Variants of a minibinder against YgiN

The target is the bacterial quinol monooxygenase YgiN: MATQPRCTLTATLHARPEKRDELIKLLESFVPRSREEAGCLEYHFHVSDEDPNVFYFYENWTDRAALDVHLKLPYQTEWFAKHDEFLTRKAELQFFTMLSDYDK

The starting binder is: MTILELIELLMEIIEEELETASEEEKRALNDLGRQFHEVEVKYMMGQYDSDKEAVEALERIVARHERQGILDMSEYRQAIEDFQ

Backbone model:
């Protein structure tokens, strides 16, 4: 049986147009690394159909502690230090608790 | 002391209180922990323009729980005041 996620995080990113392609390469590299973490249940990277400079992460973690482990990894903290270089505004973050059954 | 260390201290107070909490208090403590955790994540991701802004977010959370009247918030408030 799949583990029910207890922490859902969404992130919306607004890329500087001149940094868009570089940002895509960087963030694509996070997907396999994040999915290898034991506490990562889903990690999906999207581009907006309406604005090619807008990106979206949908993430499901076993719990808040698992997300904390992820956020303290060096490649994550290095990314946080670069936000202003790549983004036109701060990332928009939202936290959710999944109410529906995950694998049904 | 850093903002992250302050938040860790606040979470430790929550864990201590959970040991003897009523069911109503447990629900409020869980809400409090989620709200402090959201500040922690936002701080780590650079969402605040200053440490002062992050402290103000923590203070607003404490004030909200004080208004609810379920939890004694004095230890949390003292920790935030001592940080400043």

Nothing here is measured: all structures and effects on binding are computed predictions.

1. The binder's Glu38 rests on target Phe95, and its Lys42 grazes target Leu93. Is E38Q with K42R an upgrade on the starting design, our first reference? Yes, a predicted upgrade, and this variant becomes the reference. Gln38 stays on Phe95, while Arg42 lies against Leu93 and hydrogen-bonds to its backbone. The backbone of binder Gly33 also bonds to target Arg64. Arginine's closer fit may help, but neither change can take the credit alone.

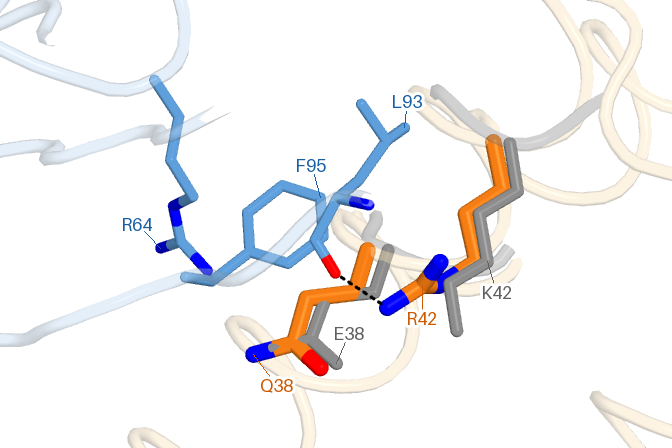
E38Q and K42R, with old side chains in gray, new ones in orange, and target Arg64, Leu93 and Phe95 in blue. The close-ups each come from a single predicted structure, whose polar contacts are dashed; the text counts only contacts that most of the models share.

2. Arg42, on the binder's second helix, now holds the target strand at Leu93. Does R42I improve or worsen binding? It worsens predicted binding greatly. Isoleucine hardly reaches Leu93, although binder Met45 and Gln47 gain hydrogen bonds to target His83. A short, branched, oily side chain probably suits this helical position poorly.

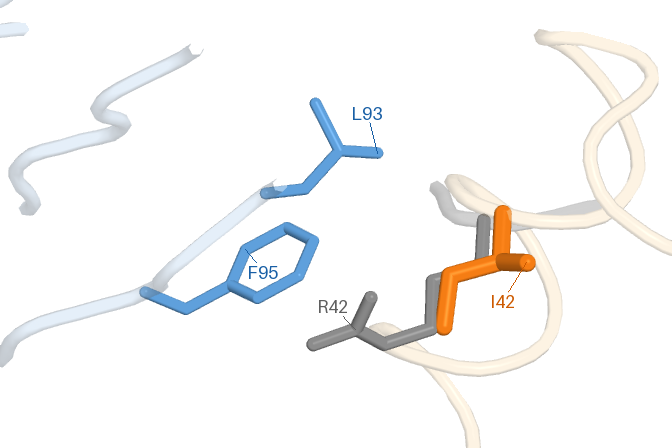
R42I beside target Leu93 and Phe95.

3. On the same helix, Met45 nestles against target Leu71, Phe80 and Leu93. Is M45R worth making? Probably not; binding is predicted to fall sharply. Arginine touches the same residues, so the likely cost is placing a charge among hydrophobic groups.

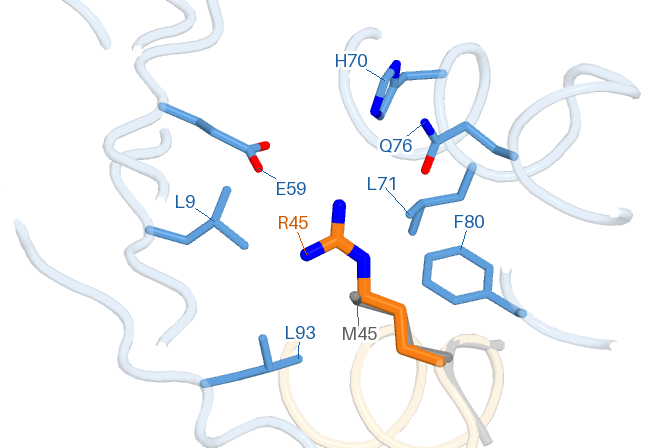
M45R amid target Leu9, Glu59, His70, Leu71, Gln76, Phe80 and Leu93.

4. Gly46, in a binder loop, hydrogen-bonds through its backbone to target Lys90. What would you expect from G46K? Expect stronger binding, and the change is carried forward. Lys46 leans on target Phe80 instead, and binder Gln47 gains a hydrogen bond to the backbone of target Ala91. Lysine's long carbon stem plausibly covers aromatic surface that glycine cannot.

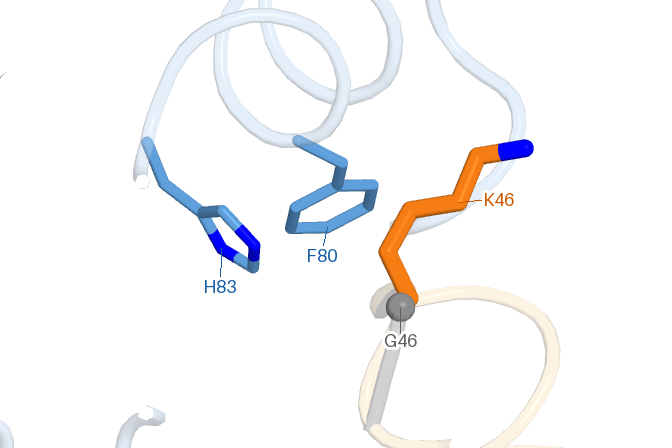
G46K near target Phe80 and His83.

5. Further along the loop, Asp49 forms a salt bridge with target Lys90. Is the D49Q variant a stronger binder than the reference? No, it is predicted to be weaker. Gln49 finds no lasting partner, and binder Gln47 loses its bond to target Ala91. A negative charge in the vicinity of Lys90 seems useful.

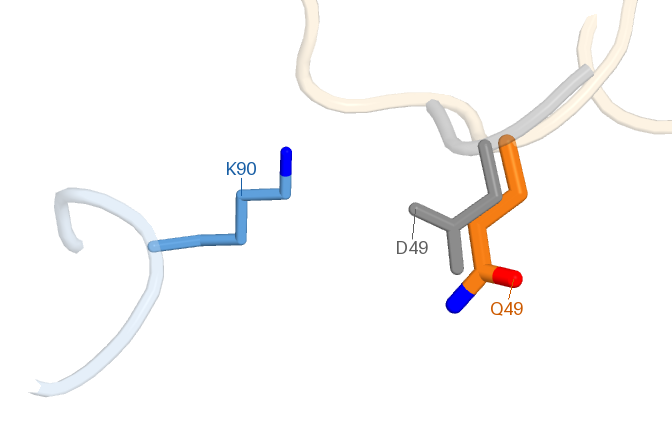
D49Q with target Lys90.

6. Glu40, on the binder's second helix, sits close to target Asp68. What is the net effect of E40K? A net gain in computed binding, making this the new reference. Lys40 forms a salt bridge with Asp68. The gain probably comes from turning repulsion between two acids into attraction between opposite charges.

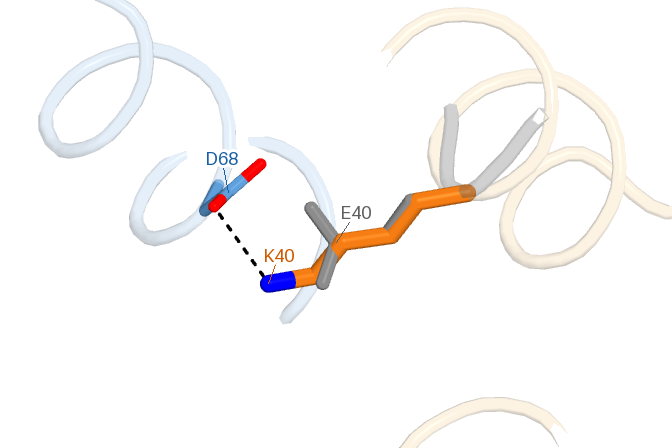
E40K with target Asp68.

7. The binder's loop residue Gln47 bonds to the backbone of target Ala91 and rests on target Leu93. Is Q47A an upgrade? No, more of a sidegrade in the prediction, so the reference stands. Alanine only brushes target Lys90, Ala91 and Leu93, and binder Asp49 loses its salt bridge. Binder Arg42 gains contact with target Phe95, which may compensate. A visible bond is evidently not always indispensable.

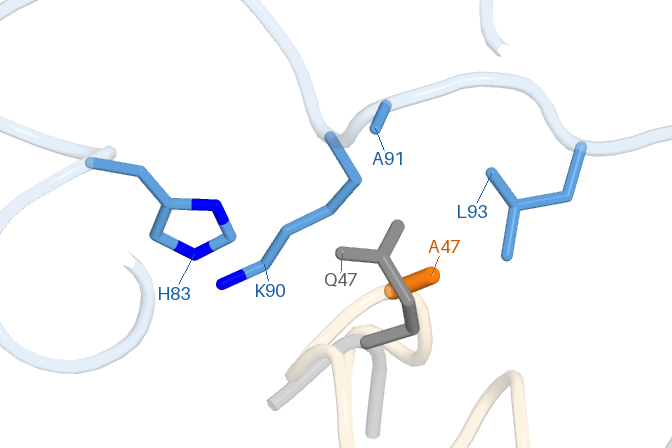
Q47A among target His83, Lys90, Ala91 and Leu93.

8. Binder Arg42 engages both the side chain and backbone of target Leu93. Does R42M improve or worsen binding? It worsens it, by the prediction. Methionine still touches Leu93 but makes no hydrogen bond, and binder Gln47 slips off that leucine. Hydrophobic contact alone apparently cannot replace arginine.

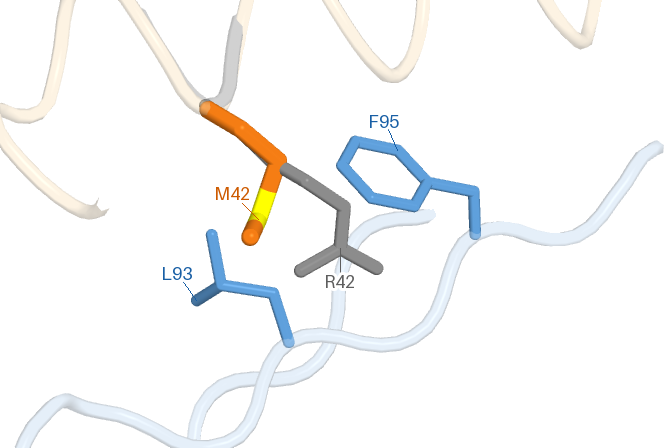
R42M beside target Leu93 and Phe95.

9. Return to binder Gln47, which contacts target Ala91 and Leu93. Is Q47Y worth it? Probably not; binding is predicted to fall. Tyr47 trades those partners for target Lys90, lying against it and making a backbone hydrogen bond. Since alanine is tolerated here, the ring's bulk is a likelier problem than the loss of glutamine's contacts.

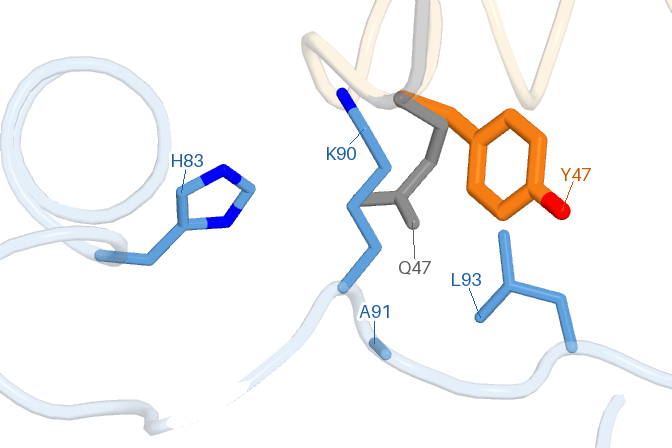
Q47Y among target His83, Lys90, Ala91 and Leu93.

10. The binder's Met44 lies against Leu71 and Lys72 on a target helix, while its Arg42 holds target Leu93. What would you expect from R42M with M44D? Expect much weaker binding. The binder cannot be placed reliably, so there are no new contacts to interpret. R42M is already unfavorable alone, and aspartate may add to the damage by removing hydrophobic cover from Leu71.

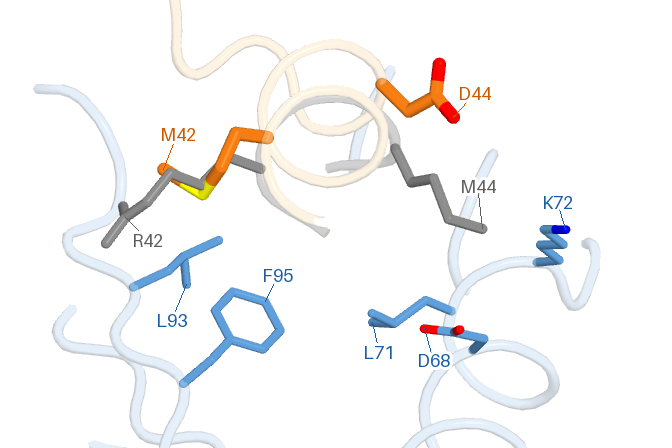
R42M and M44D with target Asp68, Leu71, Lys72, Leu93 and Phe95.

11. The binder's His37 rests on target Arg64 and hydrogen-bonds to target Asp68, while its Lys46 leans on target Phe80. Is the variant with H37D and K46M stronger than the reference? No, it is modelled as far weaker. Met46 keeps the Phe80 contact, and Asp37 stays on Arg64, even forming a salt bridge, but the bond to Asp68 disappears. An acid near Asp68 may be costly, though the two changes are not separated.

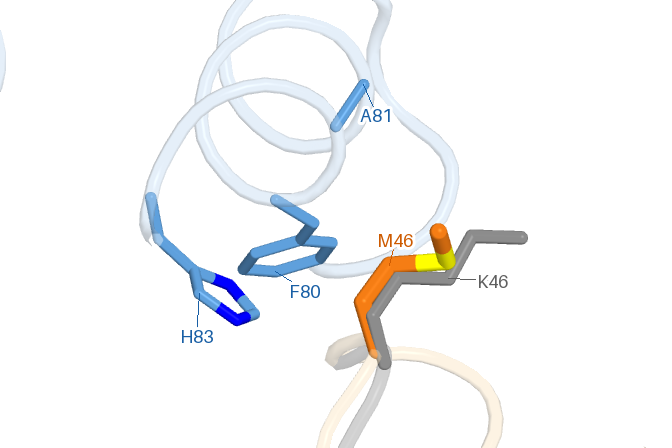
K46M near target Phe80, Ala81 and His83.

12. Consider binder Met44 alone, against target Leu71 and Lys72. What is the net effect of M44E? A net loss in predicted binding. Glutamate gives up both contacts and brings its charge close to target Asp68. Lost packing and repulsion probably both contribute, however inviting Lys72 looks as a partner for an acid.

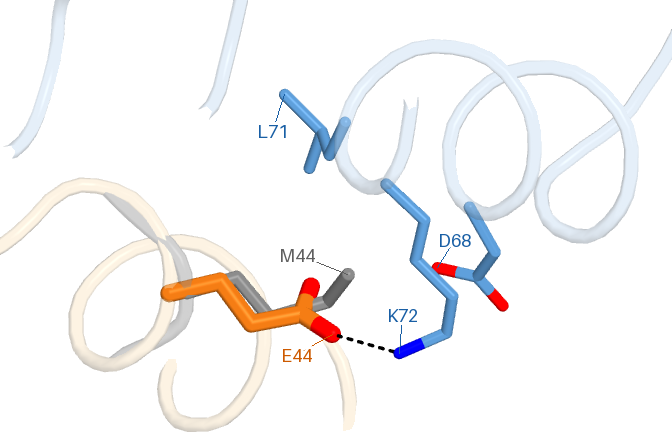
M44E facing target Asp68, Leu71 and Lys72.

13. Binder Arg42 lies on target Leu93 and bonds to its backbone. Is R42H an upgrade? No, a predicted sidegrade, and arginine stays. His42 keeps the packing without the hydrogen bond. The backbone of binder Lys46 now bonds to target His83, and binder Gln47 shifts its packing from Leu93 to target Ala91. These adjustments may compensate, or a flat, polar group on Leu93 may suffice.

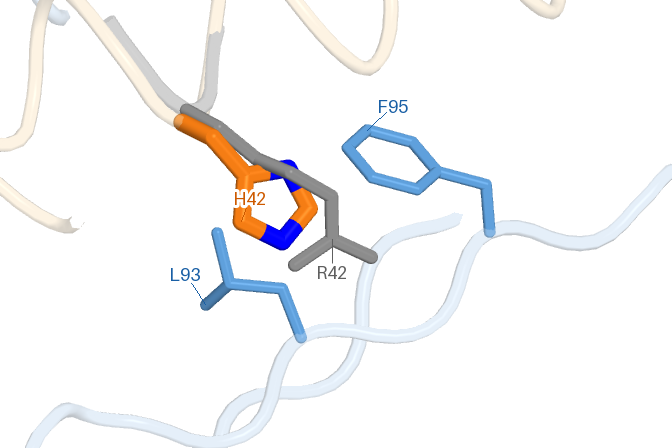
R42H beside target Leu93 and Phe95.

14. Binder Met45 occupies the hydrophobic patch of target Leu71, Phe80 and Leu93. Does M45L improve or worsen binding? It worsens computed binding. Leucine has the same partners, so the contacts do not explain the loss. Perhaps its branched shape fits less snugly than flexible methionine.

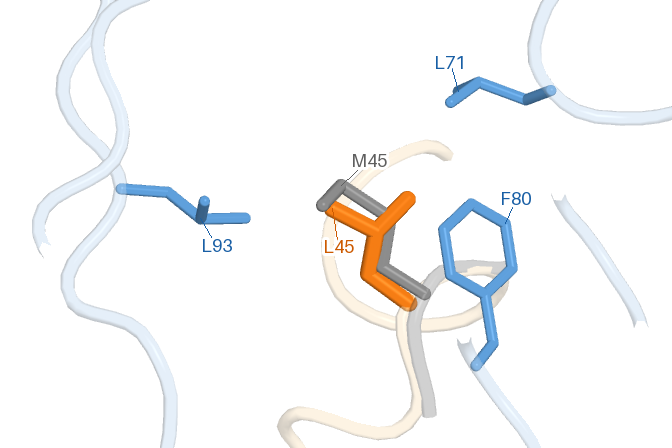
M45L against target Leu71, Phe80 and Leu93.

15. Arg34, earlier in the binder's second helix, only skims target Arg64 and Thr97. Is R34K worth making? Not for binding; little difference is expected, and the reference is kept. Lys34 does hydrogen-bond to Thr97, but a bond at the rim of an interface may offer little over bonding to water.

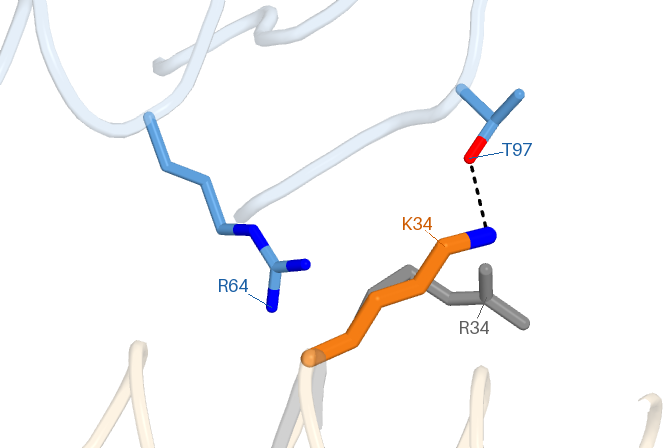
R34K near target Arg64 and Thr97.

16. The binder's Gly33 is just within reach of target Arg64, and its His37 contacts both Arg64 and target Asp68. What would you expect from G33Y with H37K? Expect a large drop in binding. Tyr33 finds no stable contact, and Lys37 forms a salt bridge with Asp68 but leaves Arg64. Binder Gln47 also loses its bond to target Ala91. Histidine may suit these oppositely charged neighbors better than a full charge does, although tyrosine could share the blame.

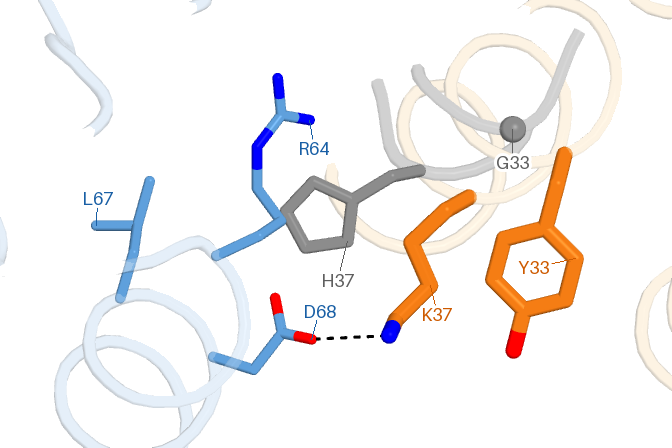
G33Y and H37K with target Arg64, Leu67 and Asp68.

17. Binder Gln38 and Arg42 cover target Phe95 and Leu93, respectively. Is the variant with Q38S and R42G a stronger binder than the reference? No, weaker in the prediction. Ser38 still meets Phe95 and binder Gln47 gains packing on target Ala91, but Gly42 scarcely touches Leu93. Glycine removes a side chain and tends to loosen helices, a plausible cause, though serine's share is unknown.

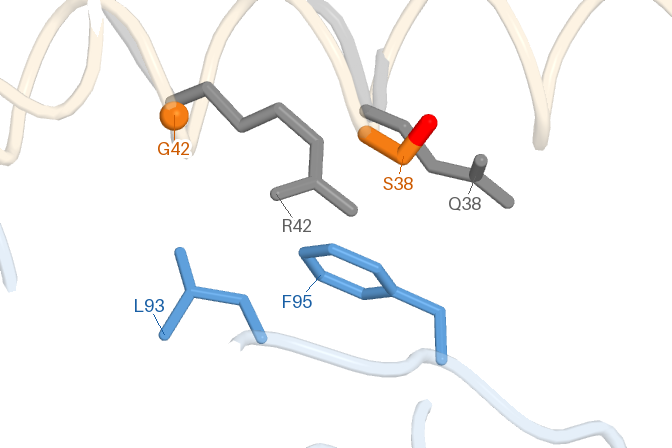
Q38S and R42G beside target Leu93 and Phe95.

18. Take binder Met45 again, among target Leu71, Phe80 and Leu93. What is the net effect of M45F? A large net loss in modelled binding. Phenylalanine keeps those neighbors, while binder Arg42 and Lys46 add contacts with target Phe95 and His83, respectively. The contacts do not account for the result; the rigid ring may fit the space poorly.

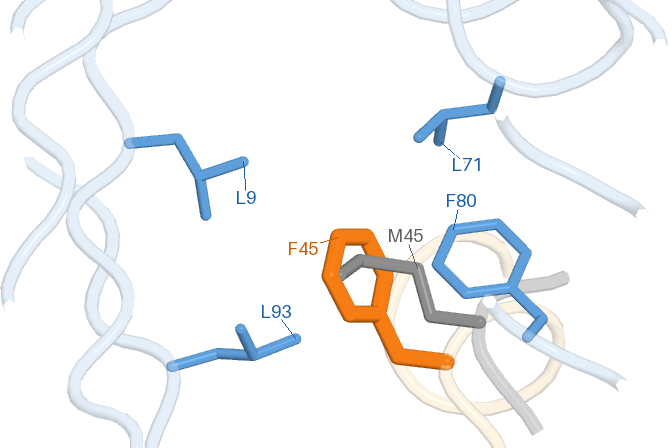
M45F amid target Leu9, Leu71, Phe80 and Leu93.

19. With binder Arg42 still anchored on target Leu93, is R42V an upgrade? No, a predicted downgrade. Valine touches target Phe95 instead. Binder Lys46 and Gln47 gain hydrogen bonds to target His83, and Gln47 settles against target Ala91, apparently without making up the difference. As with isoleucine, poor reach toward Leu93 and branching close to the helix backbone are likely drawbacks.

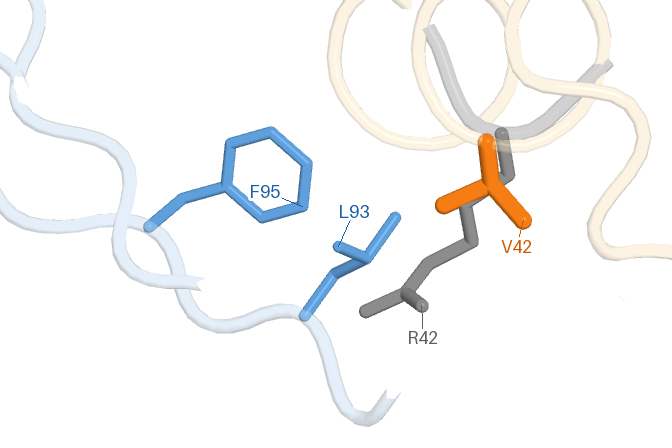
R42V beside target Leu93 and Phe95.

The best design overall is variant 6, carrying E38Q, E40K, K42R and G46K. It is predicted to bind far better than the start, with a confidently modelled interface. Its sequence is: MTILELIELLMEIIEEELETASEEEKRALNDLGRQFHQVKVRYMMKQYDSDKEAVEALERIVARHERQGILDMSEYRQAIEDFQ

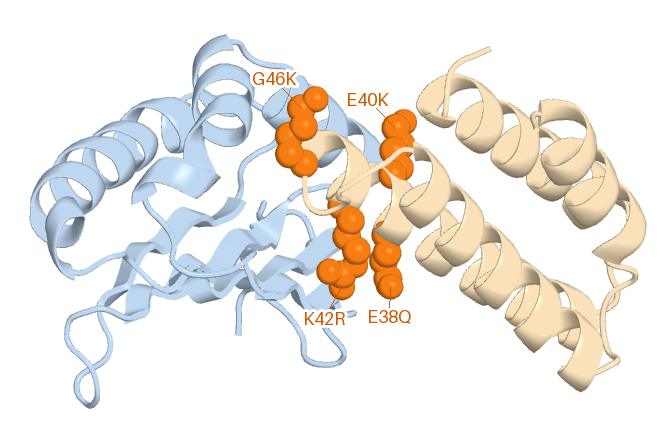
The whole final complex, with the target in pale blue, the binder in pale orange, and side chains that differ from the start as orange spheres.

What, then, does YgiN want from a binder? The predictions favor a hydrophobic center on the binder's second helix: Val41 on target Leu71 and Phe95, Met44 on target Leu71 and Lys72, and Met45 on target Leu71, Phe80 and Leu93. They disfavor acids at binder position 44 and charged, branched or aromatic replacements at 45.

Around that center, they favor binder Lys40 opposite target Asp68, binder Asp49 near target Lys90, and binder Lys46 reaching target Phe80. Binder His37 and Gln38 appear well suited, though they are altered only alongside other changes. At binder position 42, arginine or histidine against target Leu93 fares better than the hydrophobic alternatives tried, while position 47 accepts glutamine or alanine but does worse with tyrosine. Throughout, matching shape and charge seems to matter more to predicted binding than simply adding contacts.